The target is a bacterial protein containing a DUF2634 domain, and the sequence used here may cover only part of it. Its site is a mostly helical surface where nonpolar side chains lie among charged ones.

Target sequence: MTSINTFDLQLTPGELGQQQDLNRVDGRKNLAQAIVNRFYTRRGELTKLGHPSYGSRLYLLMGEPNNIRTRKLAELYIRECLEQESRIAEIKEIRFEPPSRDLDKRNVLLTTIILQPVGESTALNIQLAINL

Starting minibinder, 71 residues: DEELRMLLDILKLFVHTRSASVLLDLAQDIKKYMPDDKQLDEIIKALKNAKDDEDFSKVKSMIKKFIEDNQ

Structure prediction before any mutation:
């Protein structure tokens, strides 16, 4: 079972120093949560509910070593999954931390996704952990 | 050389994807190792310009040929 345990919505530096629109902040959190939900759902699992392409193929990486090939596959499965999310205008970056020397974290793919939501000028930064 | 082979193997794995953006990302990574390859240039151009199912079918045929030529 692929576990995505850590989710961190990172707002741009200026949003904490402004009078924030609570609806706008809630909308960004909603999008981030929807993206994480897509990663947690196996692609094909919702076929009987009429959503055969919803979800991701990240689960196929279970048991794989944290190496260059696995990280490239993870990137591609993320792009494939997020192509279904119409609120994303552009994926600016998908970044993985190198393997940790900590035994508890060596098979964890620490992931940062920077994307541009439709209709906004401020990028959304999503940080999560993918257990391999 | 080893990373190029890995990317070509992954391209083969994804040749049937419905995602043009995945194929484009792979092709652009491969181009870093094959910057003067004209076949690859045509594939990248075709992926950027693809608009309908016929376009995608032609591009996938080009990708299959490219993979075959570089096995």
């Amino acid at each position: 079972m692929t576990s995505i345990n850590t989710f961190d919505l990172q707002l741009t530096p200026g949003e904490l120093g402004q009078q924030q629109d609570l609806n706008r902040v809630d909308g960004r959190k909603n999008l981030a949560q929807a993206i994480v939900n897509r990663f947690y759902t196996r692609r094909g699992e919702l076929t009987k509910l009429g959503h055969p392409s919803y979800g991701s193929r990240l689960y196929l990486l279970m048991g794989e070593p944290n190496n260059i090939r696995t990280r490239k596959l993870a990137e591609l499965y993320i792009r494939e999954c997020l192509e279904q999310e119409s609120r994303i205008a552009e994926i600016k970056e998908i970044r993985f931390e190198p393997p940790s020397r900590d035994l508890d974290k060596r098979n964890v793919l620490l992931t940062t996704i920077i994307l541009q939501p439709v209709g906004e000028s401020t990028a959304l930064n999503i940080q999560l952990a993918i257990n391999l | 050389d080893e990373e190029l082979r890995m990317l070509l193997d992954i391209l083969k794995l994804f040749v049937h994807t419905r995602s043009a953006s995945v194929l484009l990302d792979l092709a652009q990574d491969i181009k870093k190792y094959m910057p003067d390859d004209k076949q690859l240039d045509e594939i990248i151009k075709a992926l950027k310009n693809a608009k309908d199912d016929e376009d995608f079918s032609k591009v996938k045929s080009m990708i299959k040929k490219f993979i075959e030529d570089n096995q």

The target's site comprises I68, R69, K72, L73, E75, L76, Y77, R79, E80 and E83 in helices, I91 in a strand and R57 in a loop. The binder faces it with its first two helices and the loop between them. All structures and outcomes here come from computer prediction, and none is measured experimentally. Each design is compared with the baseline, the best design so far.

What happens with L7E and V22Y together? The binder's L7, in helix 1, rests against target K72, and its V22, in helix 2, against target L76, R79 and E80. The result is a large predicted loss, and both swaps are dropped. The variant cannot be placed reliably on the target. Tyrosine may crowd the space valine fills, or glutamate may remove useful packing, but the effects cannot be separated.

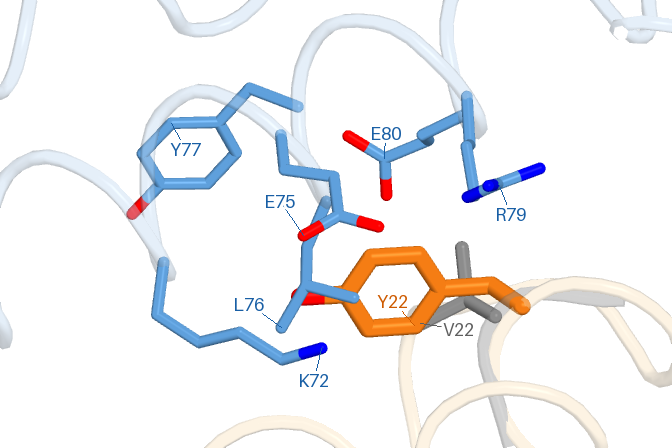
V22Y overlaid on the earlier pose near target L76, R79 and E80, with the old side chain gray, the new one orange and target residues blue. Only one of the repeated predictions is pictured each time, with dashes for its possible hydrogen bonds; the text goes by what most predictions agree on, which may be fewer bonds.

How does D25S fare, given that binder D25 in helix 2 forms salt bridges with target K72 and R79 and lies near the like-charged E75? It comes out ahead in the prediction and becomes the baseline. Serine hydrogen-bonds to K72 and E75 and still leans on R79, which gains a hydrogen bond from binder S21. A small neutral side chain probably suits this patch of mixed charges because it can bond to either sign without repulsion.

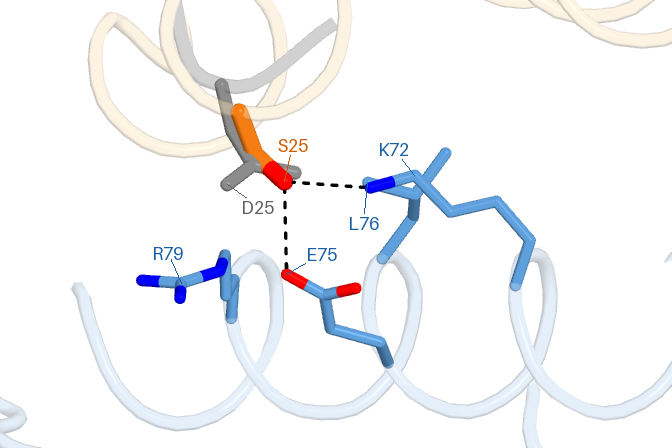
D25S beside target K72, E75, L76 and R79.

Further along helix 2, binder D29 forms a salt bridge with target K72 and also lies near E75. What does D29Y do? It is predicted to be very harmful, so aspartate stays. No dependable binding arrangement emerges, perhaps because the large ring fits poorly beside K72.

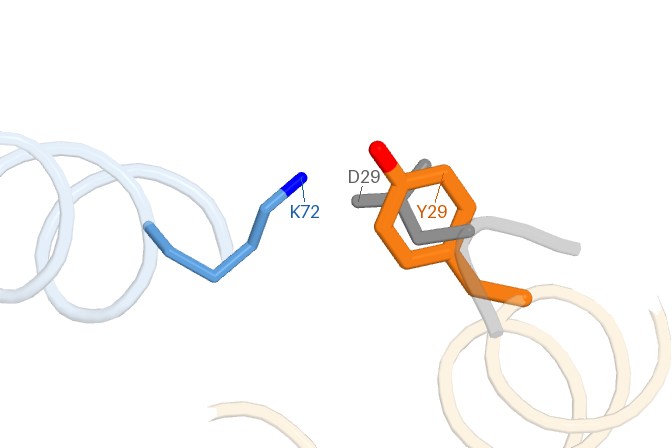
D29Y beside target K72.

What if D29S replaces that same partner of target K72, while D37S changes a binder loop residue with no lasting target contact? The pair is predicted to be harmless but brings no gain, and the baseline stands. The new S29 hydrogen-bonds to K72, and S37 stays out of the interface. A short polar side chain may be able to stand in for the salt bridge.

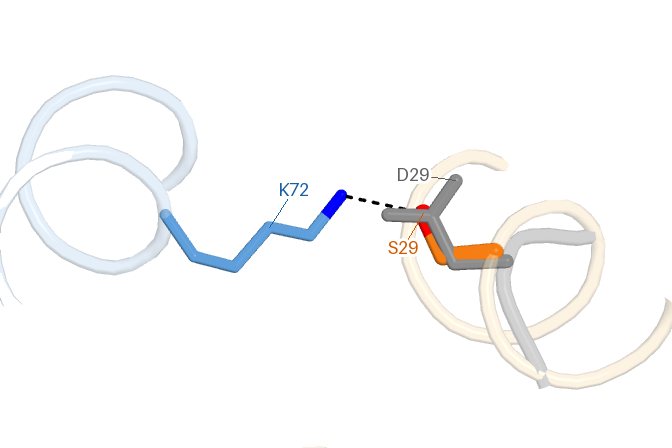
D29S beside target K72.

Binder L13, in helix 1, only grazes target R69. Does L13M matter? It gives a predicted gain and is carried forward. Methionine brushes both R69 and L73 of the target. Its flexible chain may settle better at the edge of the site, though such faint contacts do not really explain the gain.

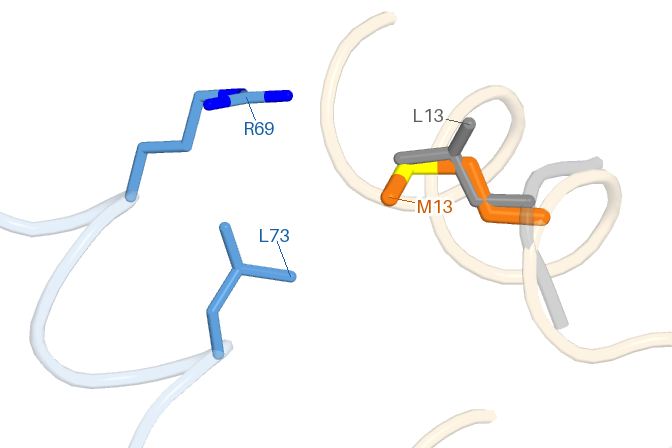
L13M near target R69 and L73.

In the binder, loop residue S19 hydrogen-bonds to target E83, and S25 to target K72 and E75. How do S19R and S25H fare together? This design is far inferior by the score and is set aside. Arginine lies against E83 but approaches the target's positive R43. Histidine bonds to E75 and R79 instead of K72 and E75, while binder S21 switches from R79 to E83 and binder M13 settles on target L73. Charge repulsion or the added bulk at position 25 could be responsible.

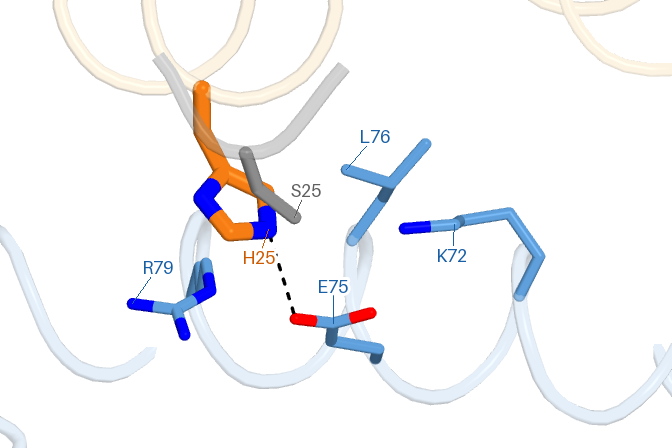
S25H among target K72, E75, L76 and R79.

What follows from R18P, at a binder loop position that just skims target E83? The design is predicted to bind more weakly, and arginine is kept. Proline makes no persistent target contact. With so little contact to lose, the likelier cause is that proline restricts the backbone linking the two helices.

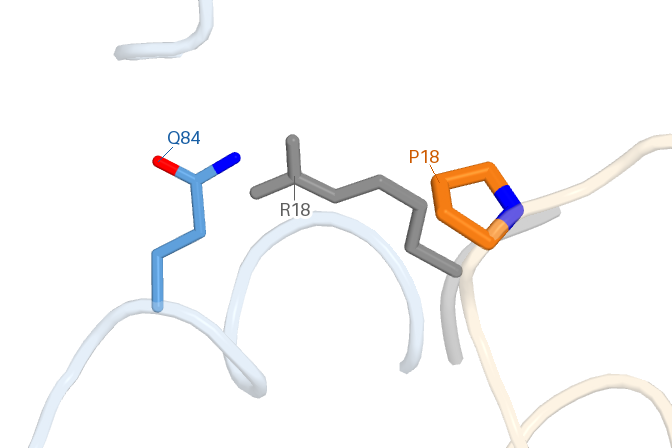
R18P near target Q84.

Binder S21, early in helix 2, hydrogen-bonds to target R79. What is the effect of S21L? It falls far behind in the prediction and is discarded. Leucine lies against target E83 and cannot make the hydrogen bond. Binder S25 also loses its packing on R79, although binder M13 gains some on target L73. The small serine seems to help seat this helix against R79.

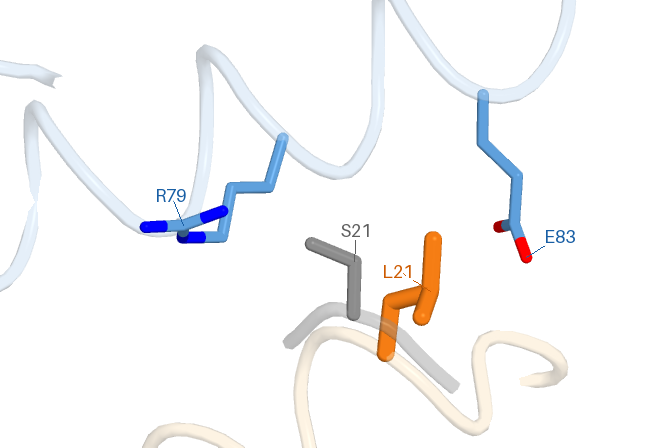
S21L near target R79 and E83.

In helix 1, binder L7 touches target K72, and binder I10 touches K72 and L73. What about L7Y with I10L? The pair is superior by the score and joins the baseline. Both new residues keep the same partners, while binder S19 loses its hydrogen bond to target E83 and binder D29 is no longer close to target E75. The new shapes may fit better around the nonpolar stem of K72, but neither swap can be credited alone.

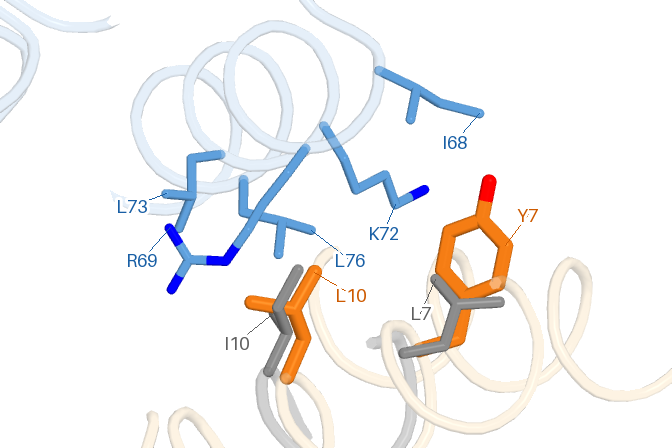
L7Y and I10L with target I68, R69, K72, L73 and L76.

How does the binder respond to S21D and D29E, which alter its hydrogen bond to target R79 and its salt bridge to target K72? The predicted loss is large, and neither swap is kept. The binder adopts a different pose, with D21 against target H51 and E29 faintly touching target K48 and L49. Placing acids near basic residues does not guarantee that they pair, and which swap causes the move is unclear.

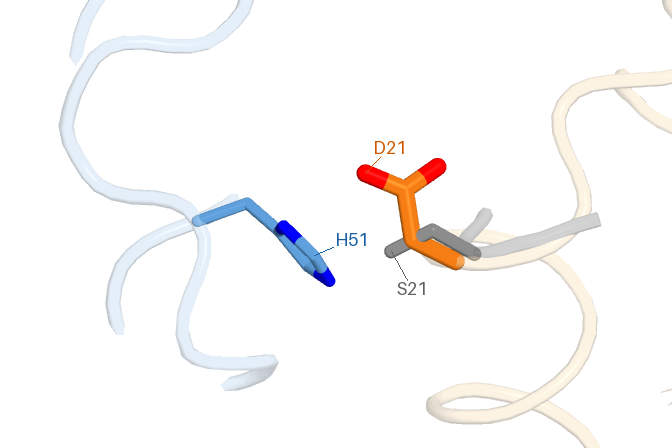
S21D near target H51, with the earlier binder overlaid on this design's pose.

Binder F14, in helix 1, sits against target L73, L76 and Y77. How does F14L compare? It is inferior by the score, so phenylalanine remains. Leucine reaches only L76. Elsewhere, binder S19 trades packing on target E83 for a hydrogen bond, and binder S25 loses its packing on target R79. The smaller side chain probably covers too little of this hydrophobic patch.

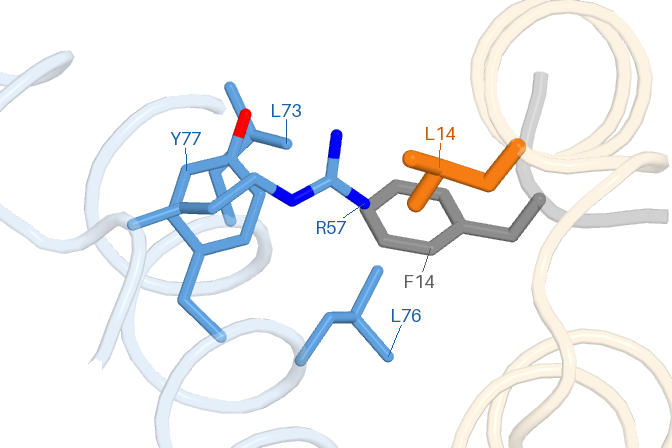
F14L with target R57, L73, L76 and Y77.

And F14Q, which puts an amide in place of the ring on that patch? This swap is predicted to be harmful and is also dropped. Glutamine hydrogen-bonds to target R57 but gives up the ring's packing. Binder T17 and S19 gain hydrogen bonds to target E80 and E83, and binder M13 meets target L73, while binder S21 and V22 loosen their hold on target R79. The added polar contacts apparently cannot make up for the lost hydrophobic cover.

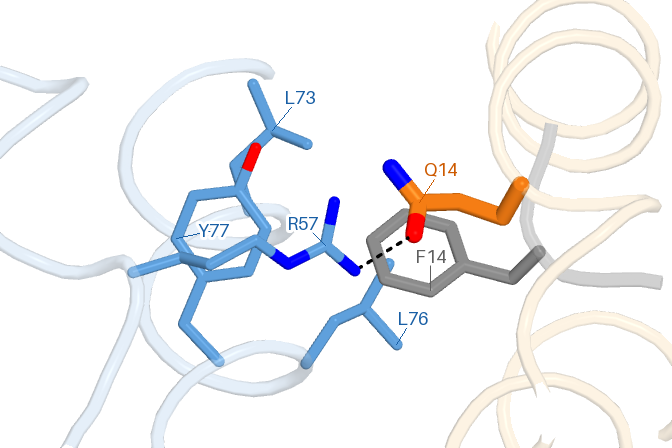
F14Q with target R57, L73, L76 and Y77.

Binder R18 has only a glancing contact with target E83, while binder S25 hydrogen-bonds to target K72 and E75. What do R18M and S25A bring? The design is predicted to bind much more weakly, and the baseline holds. Methionine reaches target L76 and Y77, and alanine still touches target R79 but cannot make serine's hydrogen bonds. Binder S21 loses R79 altogether, and binder D29 moves near E75. The missing hydroxyl is a plausible cause, though methionine could also be shifting the loop.

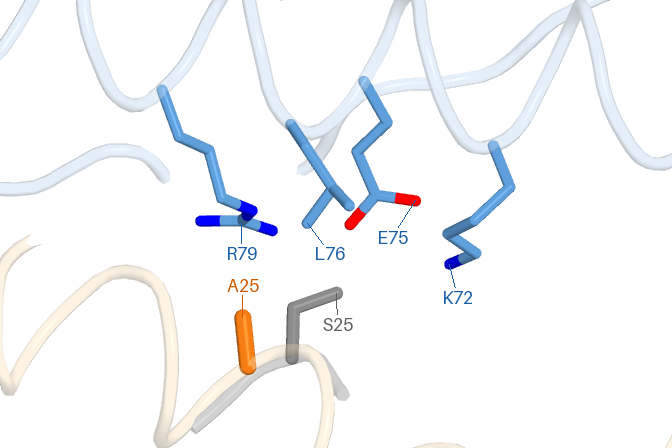
S25A among target K72, E75, L76 and R79.

What does R18K do at the same loop position, on the fringe of target E83? The prediction is essentially unchanged, and the swap is not adopted. Lysine skims E83 just as arginine does, and probably serves as well because it has the same charge and similar flexibility.

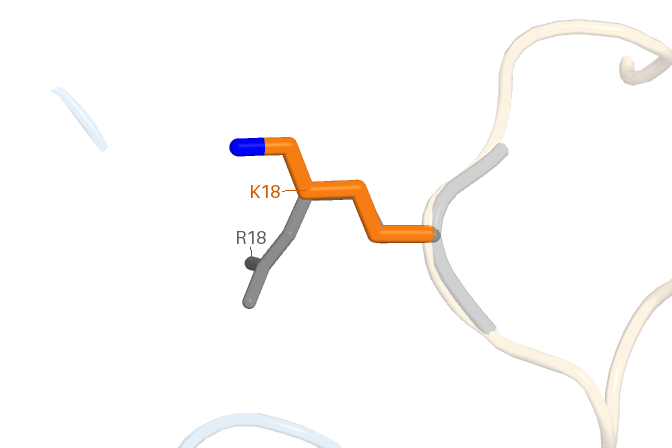
R18K, with no target residue close enough to be drawn.

Binder M6, in helix 1, lies against target I68 and R69, and binder D29 pairs with target K72. Where do M6F and D29N lead? They come out far behind in the prediction and are left out. No trustworthy pose is found, so the new contacts are unknown. Since neutral serine is tolerated at position 29, the rigid ring at position 6 is a reasonable suspect, but asparagine cannot be cleared.

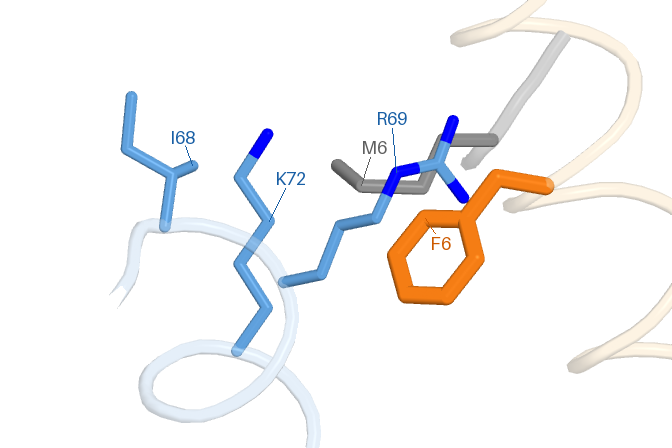
M6F near target I68, R69 and K72.

Near the start of helix 1, binder E3 scarcely reaches target I68. Does E3L change anything? The design is about level by the score, so glutamate stays. Leucine does pack against I68, but a contact at the rim of the site seems to add little.

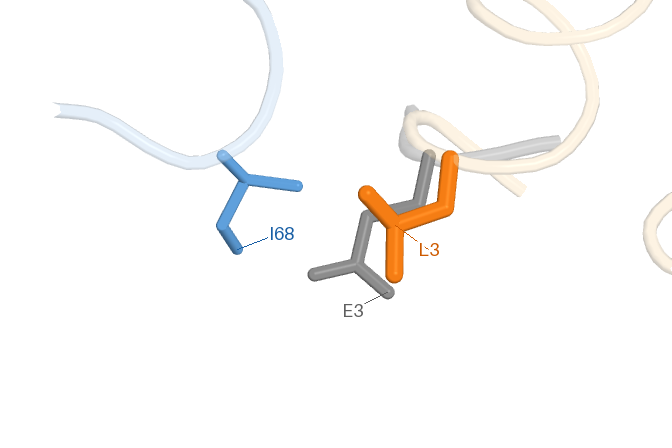
E3L beside target I68.

What comes of D29Q, which puts a longer, neutral side chain where the binder forms its salt bridge with target K72? It yields a predicted loss, and aspartate is retained. Glutamine hydrogen-bonds to K72, and binder S19 regains its hydrogen bond to target E83. Serine bonds to K72 without penalty on an earlier baseline, so the extra length may matter more than the missing charge.

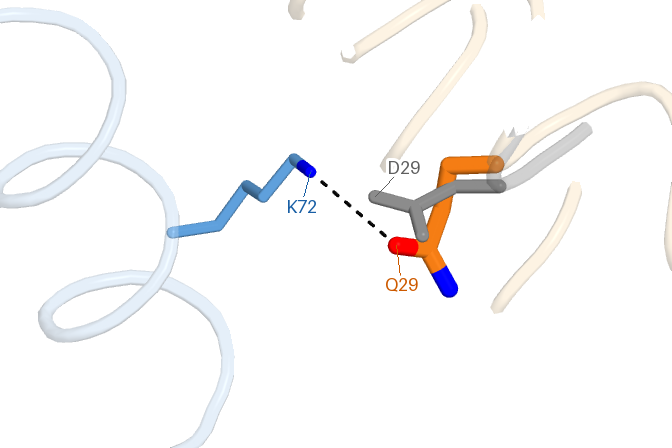
D29Q beside target K72.

The best design overall carries L7Y, I10L, L13M and D25S, and it comes out far ahead of the start in the prediction, with a confidently modelled interface.

Final sequence: DEELRMYLDLLKMFVHTRSASVLLSLAQDIKKYMPDDKQLDEIIKALKNAKDDEDFSKVKSMIKKFIEDNQ

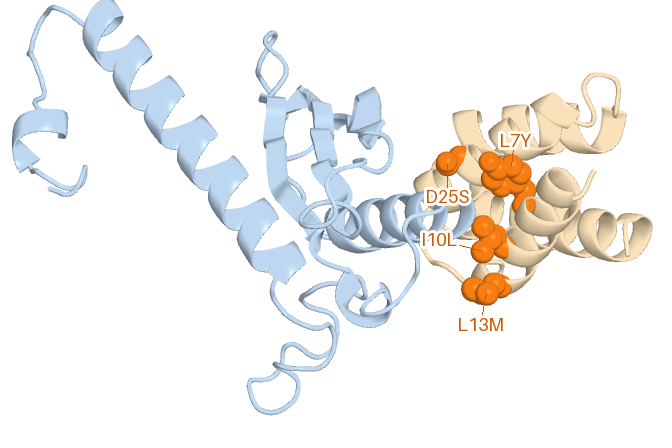
The final complex, with the target pale blue, the binder pale orange and the side chains that differ from the start as orange spheres.

Against this target, the predictions favor a hydrophobic face bordered by short polar side chains. On binder helix 1, M6 covers target I68 and R69, Y7 and L10 lie against target K72, and an aromatic F14 spans target L73, L76 and Y77, with methionine preferred to leucine at position 13. On helix 2, binder V22 and L26 cover target L76. The polar border does best with serine at 21 for target R79, serine at 25 for target K72 and E75, and aspartate, or perhaps serine, at 29 for K72.

The predictions disfavor leucine or glutamine at binder position 14, proline at 18, aspartate at 25 and larger side chains at 21 or 29. Added bulk at 6, 19, 22 or 25 also looks risky, though that evidence comes only from paired swaps.